Design review: a minibinder for a Bradyrhizobium DUF3617 family protein

The binder covered a surface of strands and adjoining loops on a DUF3617 family protein from Bradyrhizobium, where aromatic and aliphatic side chains lay among charged and hydroxyl-bearing ones. All structures and binding outcomes here were computed, not measured.

Target sequence, possibly one domain of the protein: MWRVAIIFCLSTVGAAADELPRNLLLKCEGKLTIIINPPTVESLTPRNFDTTLSLRDGELTDTGSAFLNTGNCELKNGVVVCSGKAVYASTVDSGSESRVMKSYINRETGEYNFFMETTRYAGRNATGKKSEGMKYMRNGICRSISKPVF

Starting binder, 91 residues: MKKVTFKELEKEIDEASDLAVLRFVSFLLKDAVKEVEKNGTEKKKEEYKKLVRKFLKNWDKYKKKYPEDYKIIKKNNKSVIEDMKYLKSFL

Computed backbone of the complex, before any changes:
């Protein structure tokens, strides 16, 4: 007369939502599309891009260009989603240029999508008349880079 | 308000591979050069003249490599052409 008590441990405490990698280097390449406006909306000659991205402490940076940094990131359903904004007001006249960026990196496929829009204004604070704009888009694949041995 | 350093501008100029990035740089470089003209030492002015020469050399490189891109930019983003005029006059 022996009762075998099977103790089910609830040991799957919160498959914690996947955490954003703290320190990651990615080699990325693909197609670059650039659109210029106004008064027309025209695409520049198609070309390729090749860069290294650094994801560090929740911030995505481009190692080749600070102007292509996206900023703060979060992880949503296996996709790293980053966004940023900047306004560069002239210190010597009333002009300004704004920049809005968004990045998506799928952790499973390595798919990378980057969107930047810049807009130049004759007035402060990204206001005023007659804006000149550019859309700068990267679509490609990223792969993690092996870290050097210390 | 973000200030852009000389080293940051130099890196962007060196690393740019198209007119689109250089178009963005031209706004920042123009603003920095105007500041240096007003308030800079002769040493700073000479540093920025070297940087402007590098910028214009790279601009001309990509203008020649992508002449149709230049036509589109000239047509649609005319303030960039005014930036080029100003930067040349600084030299």
């Amino acid at each position: 007369m022996w009762r075998v008590a099977i103790i089910f441990c609830l040991s799957t405490v919160g498959a914690a939502a996947d955490e954003l990698p703290r320190n990651l280097l990615l080699k990325c390449e693909g197609k670059l599309t650039i659109i210029i406006n106004p008064p027309t909306v025209e695409s520049l000659t198609p070309r390729n891009f090749d860069t290294t991205l650094s994801l560090r402490d929740g911030e995505l940076t481009d190692t080749g260009s600070a102007f292509l940094n996206t900023g703060n990131c979060e992880l949503k359903n296996g996709v790293v989603v980053c966004s940023g904004k900047a306004v560069y007001a002239s210190t010597v006249d009333s002009g300004s240029e704004s920049r809005v960026m968004k990045s998506y990196i799928n952790r499973e496929t390595g798919e990378y999508n980057f969107f930047m829009e810049t807009t130049r204004y004759a007035g402060r604070n990204a206001t005023g008349k007659k804006s000149e704009g550019m859309k700068y888009m990267r679509n490609g694949i990223c792969r993690s880079i092996s870290k050097p041995v210390f | 308000m973000k200030k852009v350093t000389f080293k940051e501008l130099e890196k962007e100029i060196d690393e740019a591979s198209d007119l689109a990035v250089l178009r963005f740089v031209s706004f920042l470089l123009k603003d920095a050069v105007k500041e240096v003209e007003k308030n800079g030492t002769e040493k700073k002015k000479e540093e920025y003249k070297k940087l402007v020469r590098k910028f214009l050399k790279n601009w001309d490189k990509y203008k020649k490599k992508y002449p149709e891109d230049y036509k589109i930019i000239k047509k649609n983003n005319k303030s960039v052409i005014e930036d080029m005029k100003y930067l040349k006059s600084f030299l």

At the start, the binder's second helix ran across target Phe67, Tyr88, Glu97, Arg120 and Met134, while its fourth lay near target Ile36, Leu44 and Arg47. Each variant was made from the best design so far, the incumbent, and compared with it. All mutations were in the binder.

Variant 1. Phe27→Gln replaced a helix 2 ring that lay against target Tyr88, Ser90, Gly95, Ser96, Glu97 and Arg120. The predicted binding verdict: improved, making this the incumbent. Glutamine kept only the packing on target Tyr88 and Arg120, while binder Phe24 reached target Met116 and Met134. A flexible polar side chain may have suited this partly charged patch and let the helix settle differently.

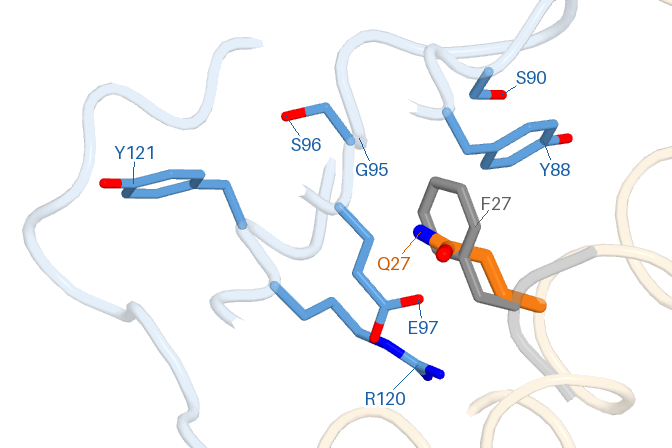
Phe27→Gln near target Tyr88, Glu97 and Arg120, with the old side chain gray, the new one orange and target residues blue. These views use one predicted model apiece and draw its polar contacts as dashes; a bond that most other predictions lack is treated as absent in the text.

Variant 2. Val21→Thr and Leu28→Met in helix 2 came with Ser79→Tyr in helix 5. Val21 had only grazed the target, Leu28 had packed on target Phe67 and Tyr88, and Ser79 had hydrogen-bonded to target Glu132. Against the incumbent, the variant lost on predicted affinity. Thr21 stayed peripheral and Met28 kept both aromatic partners. Tyr79 packed on target Arg120 and Glu132 but lacked serine's side-chain hydrogen bond, a plausible cost that was not isolated.

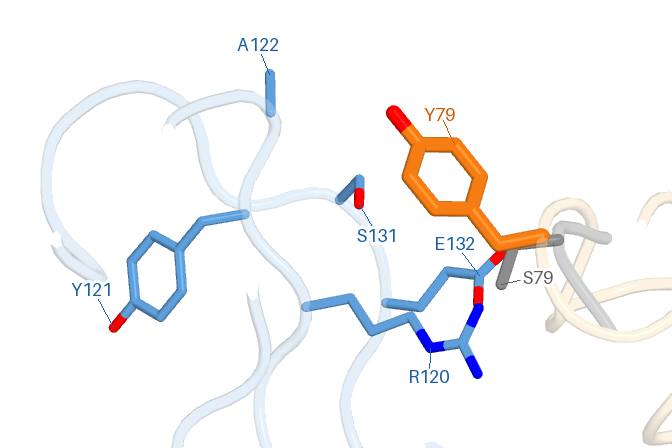
Ser79→Tyr beside target Arg120 and Glu132.

Variant 3. Phe24→Lys and Ser26→Thr in helix 2 accompanied Asn76→His in helix 4. Phe24 had packed on target Phe67, Glu97, Arg99, Met116, Thr118 and Met134, and Ser26 had brushed target Arg120. Asn76 had lain along target Ile36 to Pro38 and hydrogen-bonded to target Thr40 and Glu42. Together they produced a gain in predicted binding, and all three were carried forward. Lys24 packed on target Phe67 and Tyr88 and formed a salt bridge with target Glu97. Thr26 had no steady partner, while His76 touched target Val41 and bonded through its backbone to target Asn37. Lysine's greasy stem and charged tip seemed well matched to its site, though credit belonged to the set.

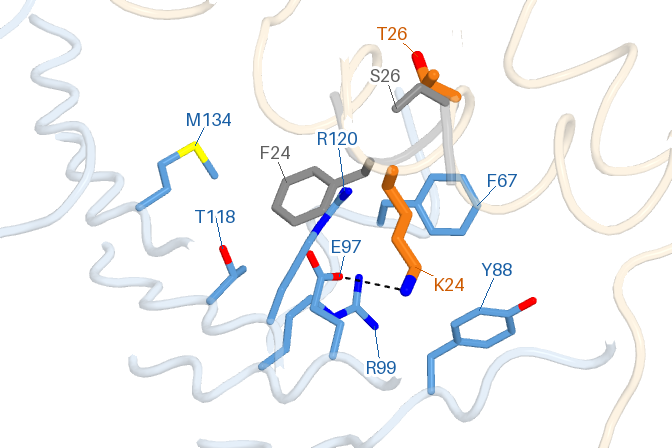
Phe24→Lys and Ser26→Thr with target Phe67, Tyr88, Glu97 and Arg120.

Variant 4. Gln27→Trp put a large ring where glutamine had packed on target Tyr88 and Arg120. I'd call it neutral for predicted binding, and it was not kept. Tryptophan added contacts with target Ala89, Ser90, Ser96 and Glu97, but binder Leu28 and Asp31 lost interactions with target Tyr88, and binder Lys30 lost its salt bridge to target Asp93. The extra coverage apparently came at its neighbors' expense.

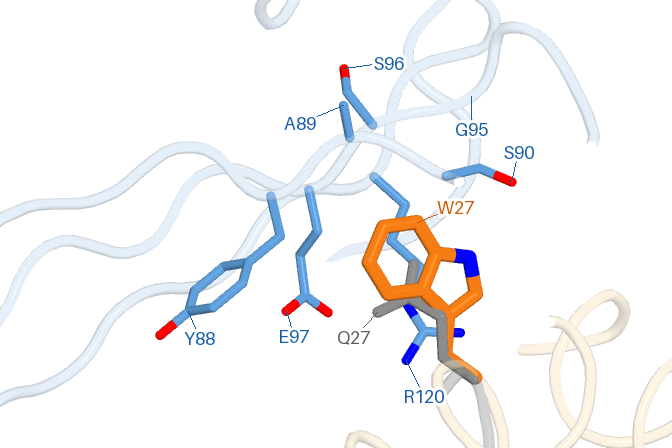
Gln27→Trp among target Tyr88, Ser90, Glu97 and Arg120.

Variant 5. Glu35→Leu removed a helix 2 side chain that had hydrogen-bonded to target Thr91. The computed verdict on binding: steady, so Glu35 stayed. Leucine packed on target Val92 instead, suggesting that a polar and a hydrophobic contact were roughly interchangeable along this loop.

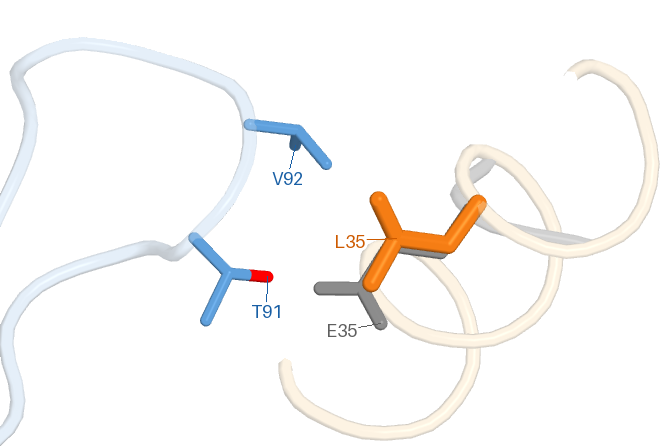
Glu35→Leu beside target Thr91 and Val92.

Variant 6. Asp18→Trp, in the loop before helix 2, joined Leu28→Glu and Glu35→Gln. Asp18 had hydrogen-bonded to target Tyr136, Leu28 had rested on target Phe67 and Tyr88, and Glu35 had bonded to target Thr91. The variant lost heavily to the incumbent on predicted affinity. Trp18 and Gln35 found no steady partners, and Glu28 scarcely reached target Phe67. Since position 35 had already tolerated leucine, the likelier costs were the lost Asp18 bond and a charge placed against aromatic rings.

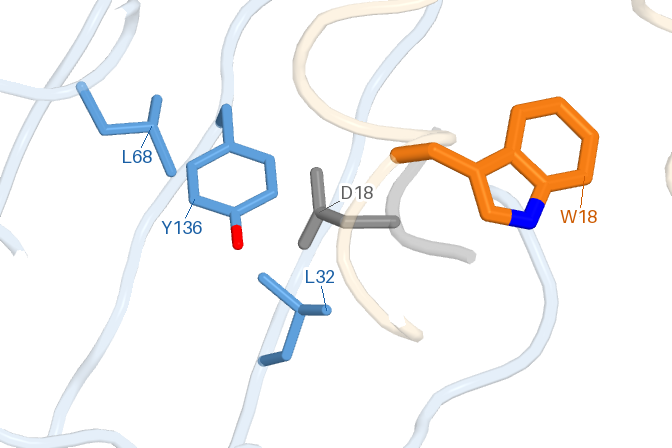
Asp18→Trp near target Leu32, Leu68 and Tyr136.

Variant 7. Arg23→Glu, in helix 2, was combined with Gln27→Phe and His76→Tyr. Arg23 had hydrogen-bonded to target Thr118, bonded through its backbone to the like-charged target Arg120, and packed on target Met134. Gln27 had touched target Tyr88 and Arg120, and His76 target Asn37 and Val41. The set produced no net change in predicted binding and was dropped. Glu23 formed salt bridges with target Arg99 and Arg120 but sat close to target Glu97. Phe27 regained its original contacts, and Tyr76 packed on target Ile36 and Glu42. Either charge at position 23 met both attraction and repulsion, which may explain the tolerance, although opposing effects among the mutations could have cancelled.

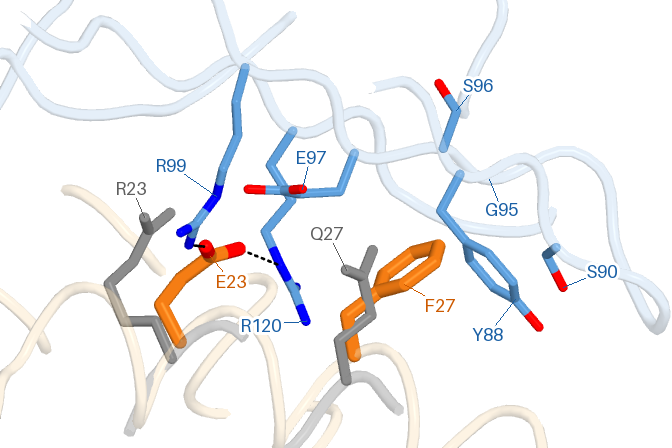
Arg23→Glu and Gln27→Phe with target Tyr88, Glu97, Arg99 and Arg120.

Variant 8. Asp31→Leu and Lys34→Trp in helix 2 came with Val80→Lys in helix 5. Asp31 had hydrogen-bonded to target Tyr88, Ser90 and the Thr91 backbone, Lys34 had packed on target Val92, and Val80 had skimmed target Arg120 and Glu132. I'd call the combination a loser for predicted binding. The binder shifted, with Leu31 on target Tyr88 and Ala89, Trp34 still on target Val92, and Lys80 near target Arg120. The lost hydrogen bonds and the new repulsion could each have contributed.

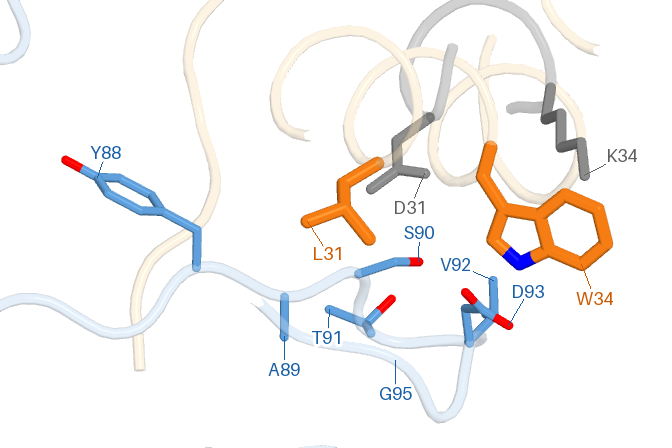
Asp31→Leu and Lys34→Trp along target Tyr88 to Asp93.

Variant 9. Glu12→Lys in helix 1 accompanied Val21→Met and Arg23→Tyr. Glu12 had hydrogen-bonded to target Ser65 and the Ala66 backbone and packed on target Phe67. Val21 had touched target Leu68, and Arg23 target Thr118, Arg120 and Met134. The predicted binding verdict: much worsened. Lys12 kept only target Phe67, Met21 lay on target Ser65 and Phe67, and Tyr23 kept only target Met134. Losing hydrogen bonds at two separate sites probably outweighed the new packing.

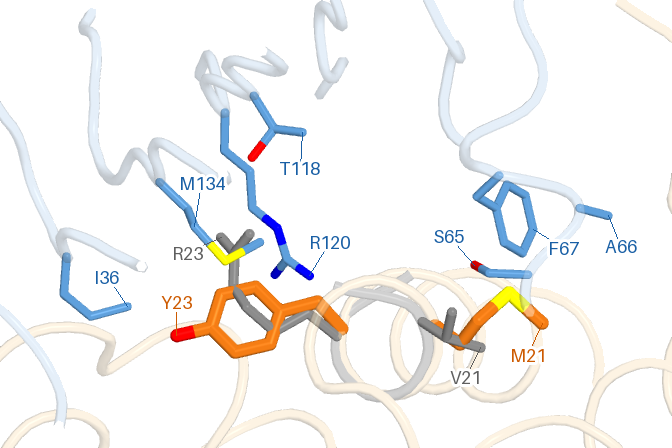
Arg23→Tyr and Val21→Met with target Ser65, Phe67, Thr118, Arg120 and Met134.

Variant 10. Arg23→Asp, Asp31→Leu and Asp69→Leu altered three polar contacts. Arg23 had bonded to target Thr118 and Arg120, and Asp31 to target Tyr88, Ser90 and Thr91. Asp69, in helix 4, had hydrogen-bonded to target Thr45 and formed a salt bridge with target Arg47. The variant fell far behind the incumbent on predicted affinity. No reliable bound arrangement emerged, so new contacts could not be read. Leucine could not reproduce either aspartate's polar bonds, but no single mutation could be blamed.

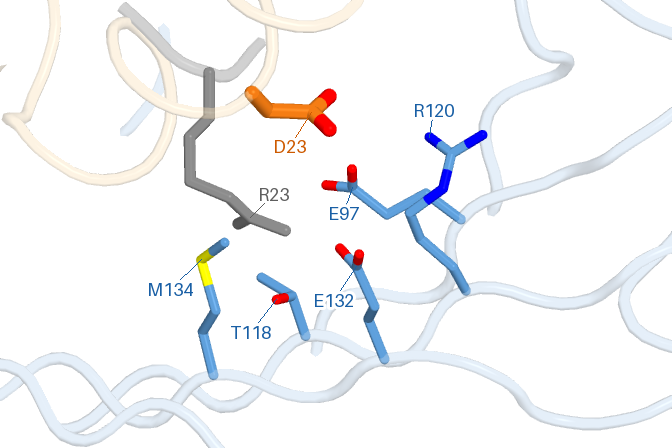
Arg23→Asp with target Glu97, Thr118, Arg120 and Met134.

Variant 11. Glu12→Thr, Ala20→Leu and Val80→Ala changed the residue bonded to target Ser65 and Ala66, a small helix 2 residue against target Tyr136, and one that grazed target Arg120 and Glu132. They produced a large loss in predicted binding, and the binder's placement was uncertain. Threonine may have been too short to reach glutamate's partners, or leucine too bulky for alanine's place.

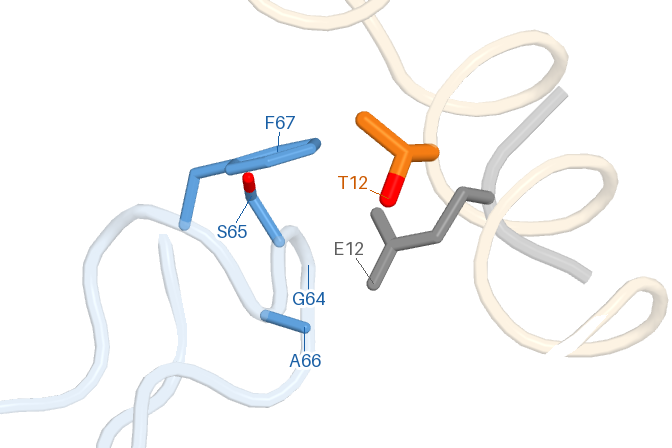
Glu12→Thr near target Ser65, Ala66 and Phe67.

Variant 12. Gln27→Asn shortened by one carbon the side chain that packed on target Tyr88 and Arg120. I'd call it a loser for predicted binding. Asparagine hydrogen-bonded to target Glu97 and Arg120 but gave up the packing. Binder Lys24 lost its salt bridge to target Glu97, which paired with binder Arg23 instead, and binder Leu28 left target Tyr88. Since glutamine, phenylalanine and tryptophan had all packed here, reach seemed to matter more than added hydrogen bonds.

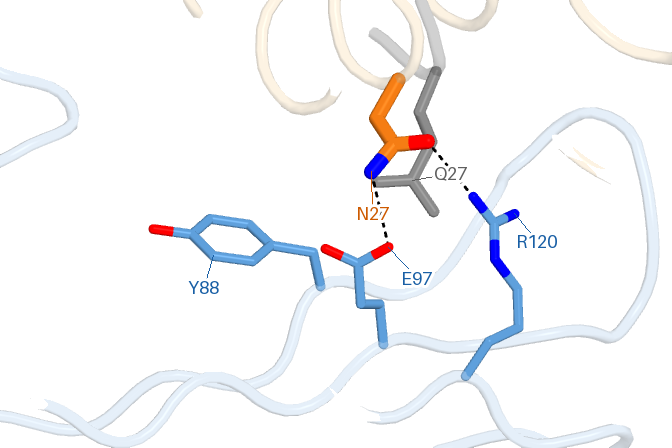
Gln27→Asn with target Tyr88, Glu97 and Arg120.

Variant 13. Ser17→Phe, Gln27→Asn and Leu28→Tyr were made together. Ser17, in a loop, had no steady partner, Gln27 had packed on target Tyr88 and Arg120, and Leu28 on target Phe67 and Tyr88. The computed verdict on binding: sharply worsened. Phe17 made no lasting contact, and Tyr28 kept only target Phe67. Asn27 touched target Tyr88 this time and again bonded to target Glu97 and Arg120, with the Lys24 salt bridge again missing. The drop exceeded that of asparagine alone, perhaps because tyrosine fitted leucine's place poorly.

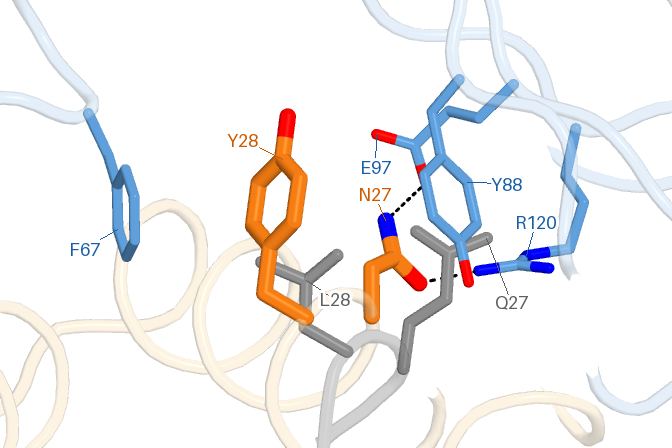
Gln27→Asn and Leu28→Tyr with target Phe67, Tyr88, Glu97 and Arg120.

Variant 14. Asp18→Tyr, Asp31→Pro and Glu35→Val replaced acids that had hydrogen-bonded, respectively, to target Tyr136, to target Tyr88, Ser90 and Thr91, and to target Thr91. Against the incumbent, the variant lost by a wide margin on predicted affinity, and no dependable complex was obtained. Besides the removal of these carboxylates, proline may have disrupted helix 2, since it cannot donate a backbone hydrogen bond.

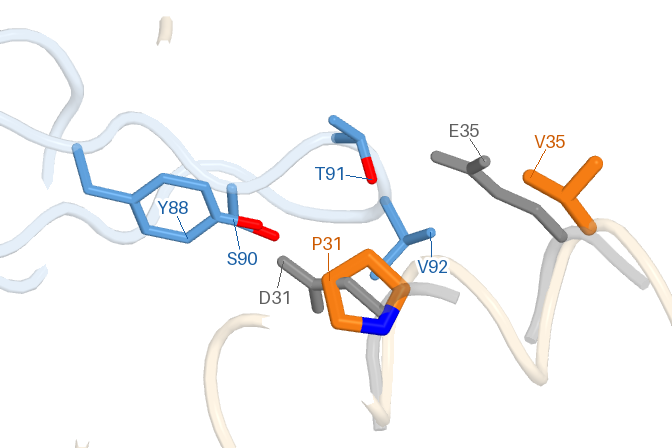
Asp31→Pro and Glu35→Val, overlaid on the incumbent's pose, with target Tyr88, Ser90, Thr91 and Val92.

Variant 15. Tyr66→Asp replaced a ring, in the loop before helix 4, that had packed on target Arg47. It produced a large loss in predicted binding. Despite its complementary charge, aspartate made no steady target contact, and binder Asp18, Leu19 and Ala20 lost packing on target Tyr136 or Ile34. The ring had probably both supported the arginine and helped hold the binder in position.

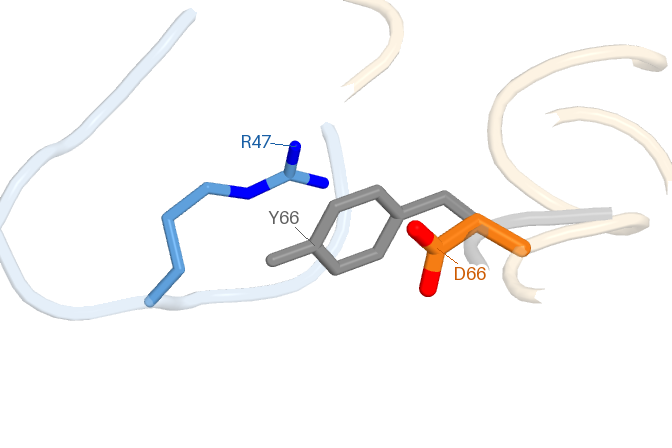
Tyr66→Asp near target Arg47.

Variant 16. Lys34→Met removed the charge from a side chain resting on target Val92. I'd call it neutral for predicted binding, so Lys34 remained. Methionine made the same contact, suggesting that lysine's hydrocarbon stem had done the work.

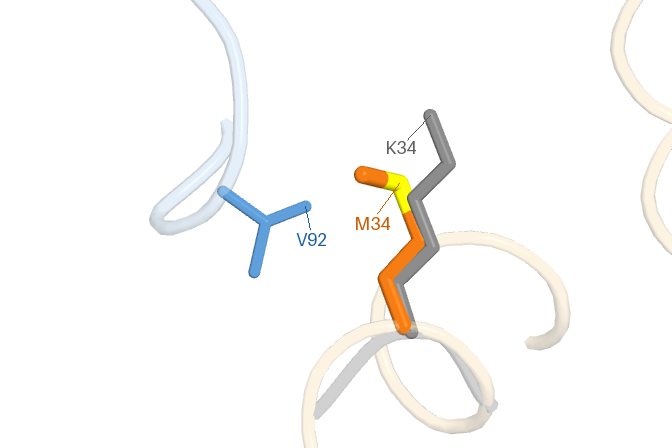
Lys34→Met beside target Val92.

Variant 17. Glu12→Leu replaced the acid that bonded to target Ser65 and Ala66 and packed on target Phe67. The predicted binding verdict: worsened. Leucine found no steady partner, and binder Val25 and Leu28 lost target Phe67, which met binder Ala20 and Val21 instead. Consistent with the lysine and threonine variants, this loop appeared to need a long hydrogen-bond acceptor.

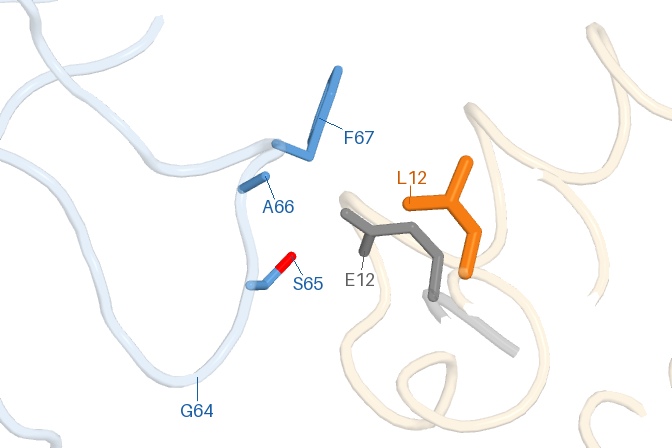
Glu12→Leu near target Ser65, Ala66 and Phe67.

The best design overall was variant 3, carrying Phe24→Lys, Ser26→Thr, Phe27→Gln and Asn76→His. Its interface was modelled with confidence, and it was predicted to bind better than the start.

Final binder: MKKVTFKELEKEIDEASDLAVLRKVTQLLKDAVKEVEKNGTEKKKEEYKKLVRKFLKNWDKYKKKYPEDYKIIKKHNKSVIEDMKYLKSFL

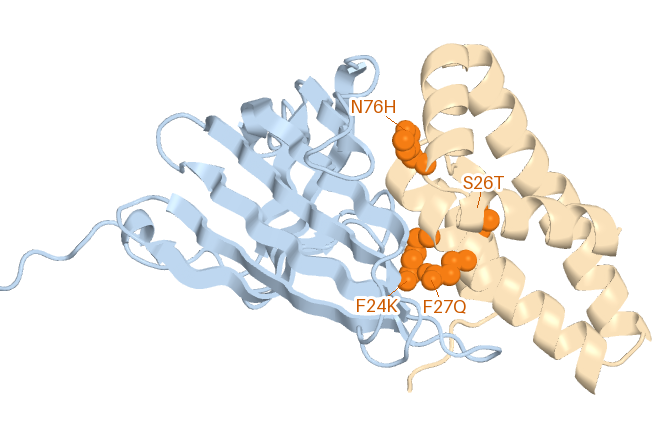
The final complex, with the target pale blue, the binder pale orange and side chains that differ from the start as orange spheres.

The predictions favored a binder whose second helix matched the target's mixed surface, braced by contacts on either side. Single mutations gave the firmest guidance: an aromatic ring at binder position 66 against target Arg47, glutamate at 12 for target Ser65 and Ala66, and a side chain at 27 long enough to pack on target Tyr88 and Arg120. There, glutamine beat phenylalanine and asparagine, and tryptophan added nothing.

Combined mutations pointed less firmly to binder Lys24 for target Glu97, Leu28 for target Phe67 and Tyr88, and a small residue at 20 against target Tyr136. They also supported keeping binder Asp18 for target Tyr136, Asp31 for target Tyr88, Ser90 and Thr91, Asp69 for target Thr45 and Arg47, and Ser79 for target Glu132. Position 23 appeared to suit a long charged side chain, while 34 and 35 accepted hydrophobic replacements without predicted gain.

The predictions argued against trading hydrogen-bonding acids at 12, 18, 31 or 69 for hydrophobic residues, shortening position 27, or putting proline in helix 2. Neither broader coverage nor an opposite charge was enough to improve predicted binding when existing contacts were lost in exchange.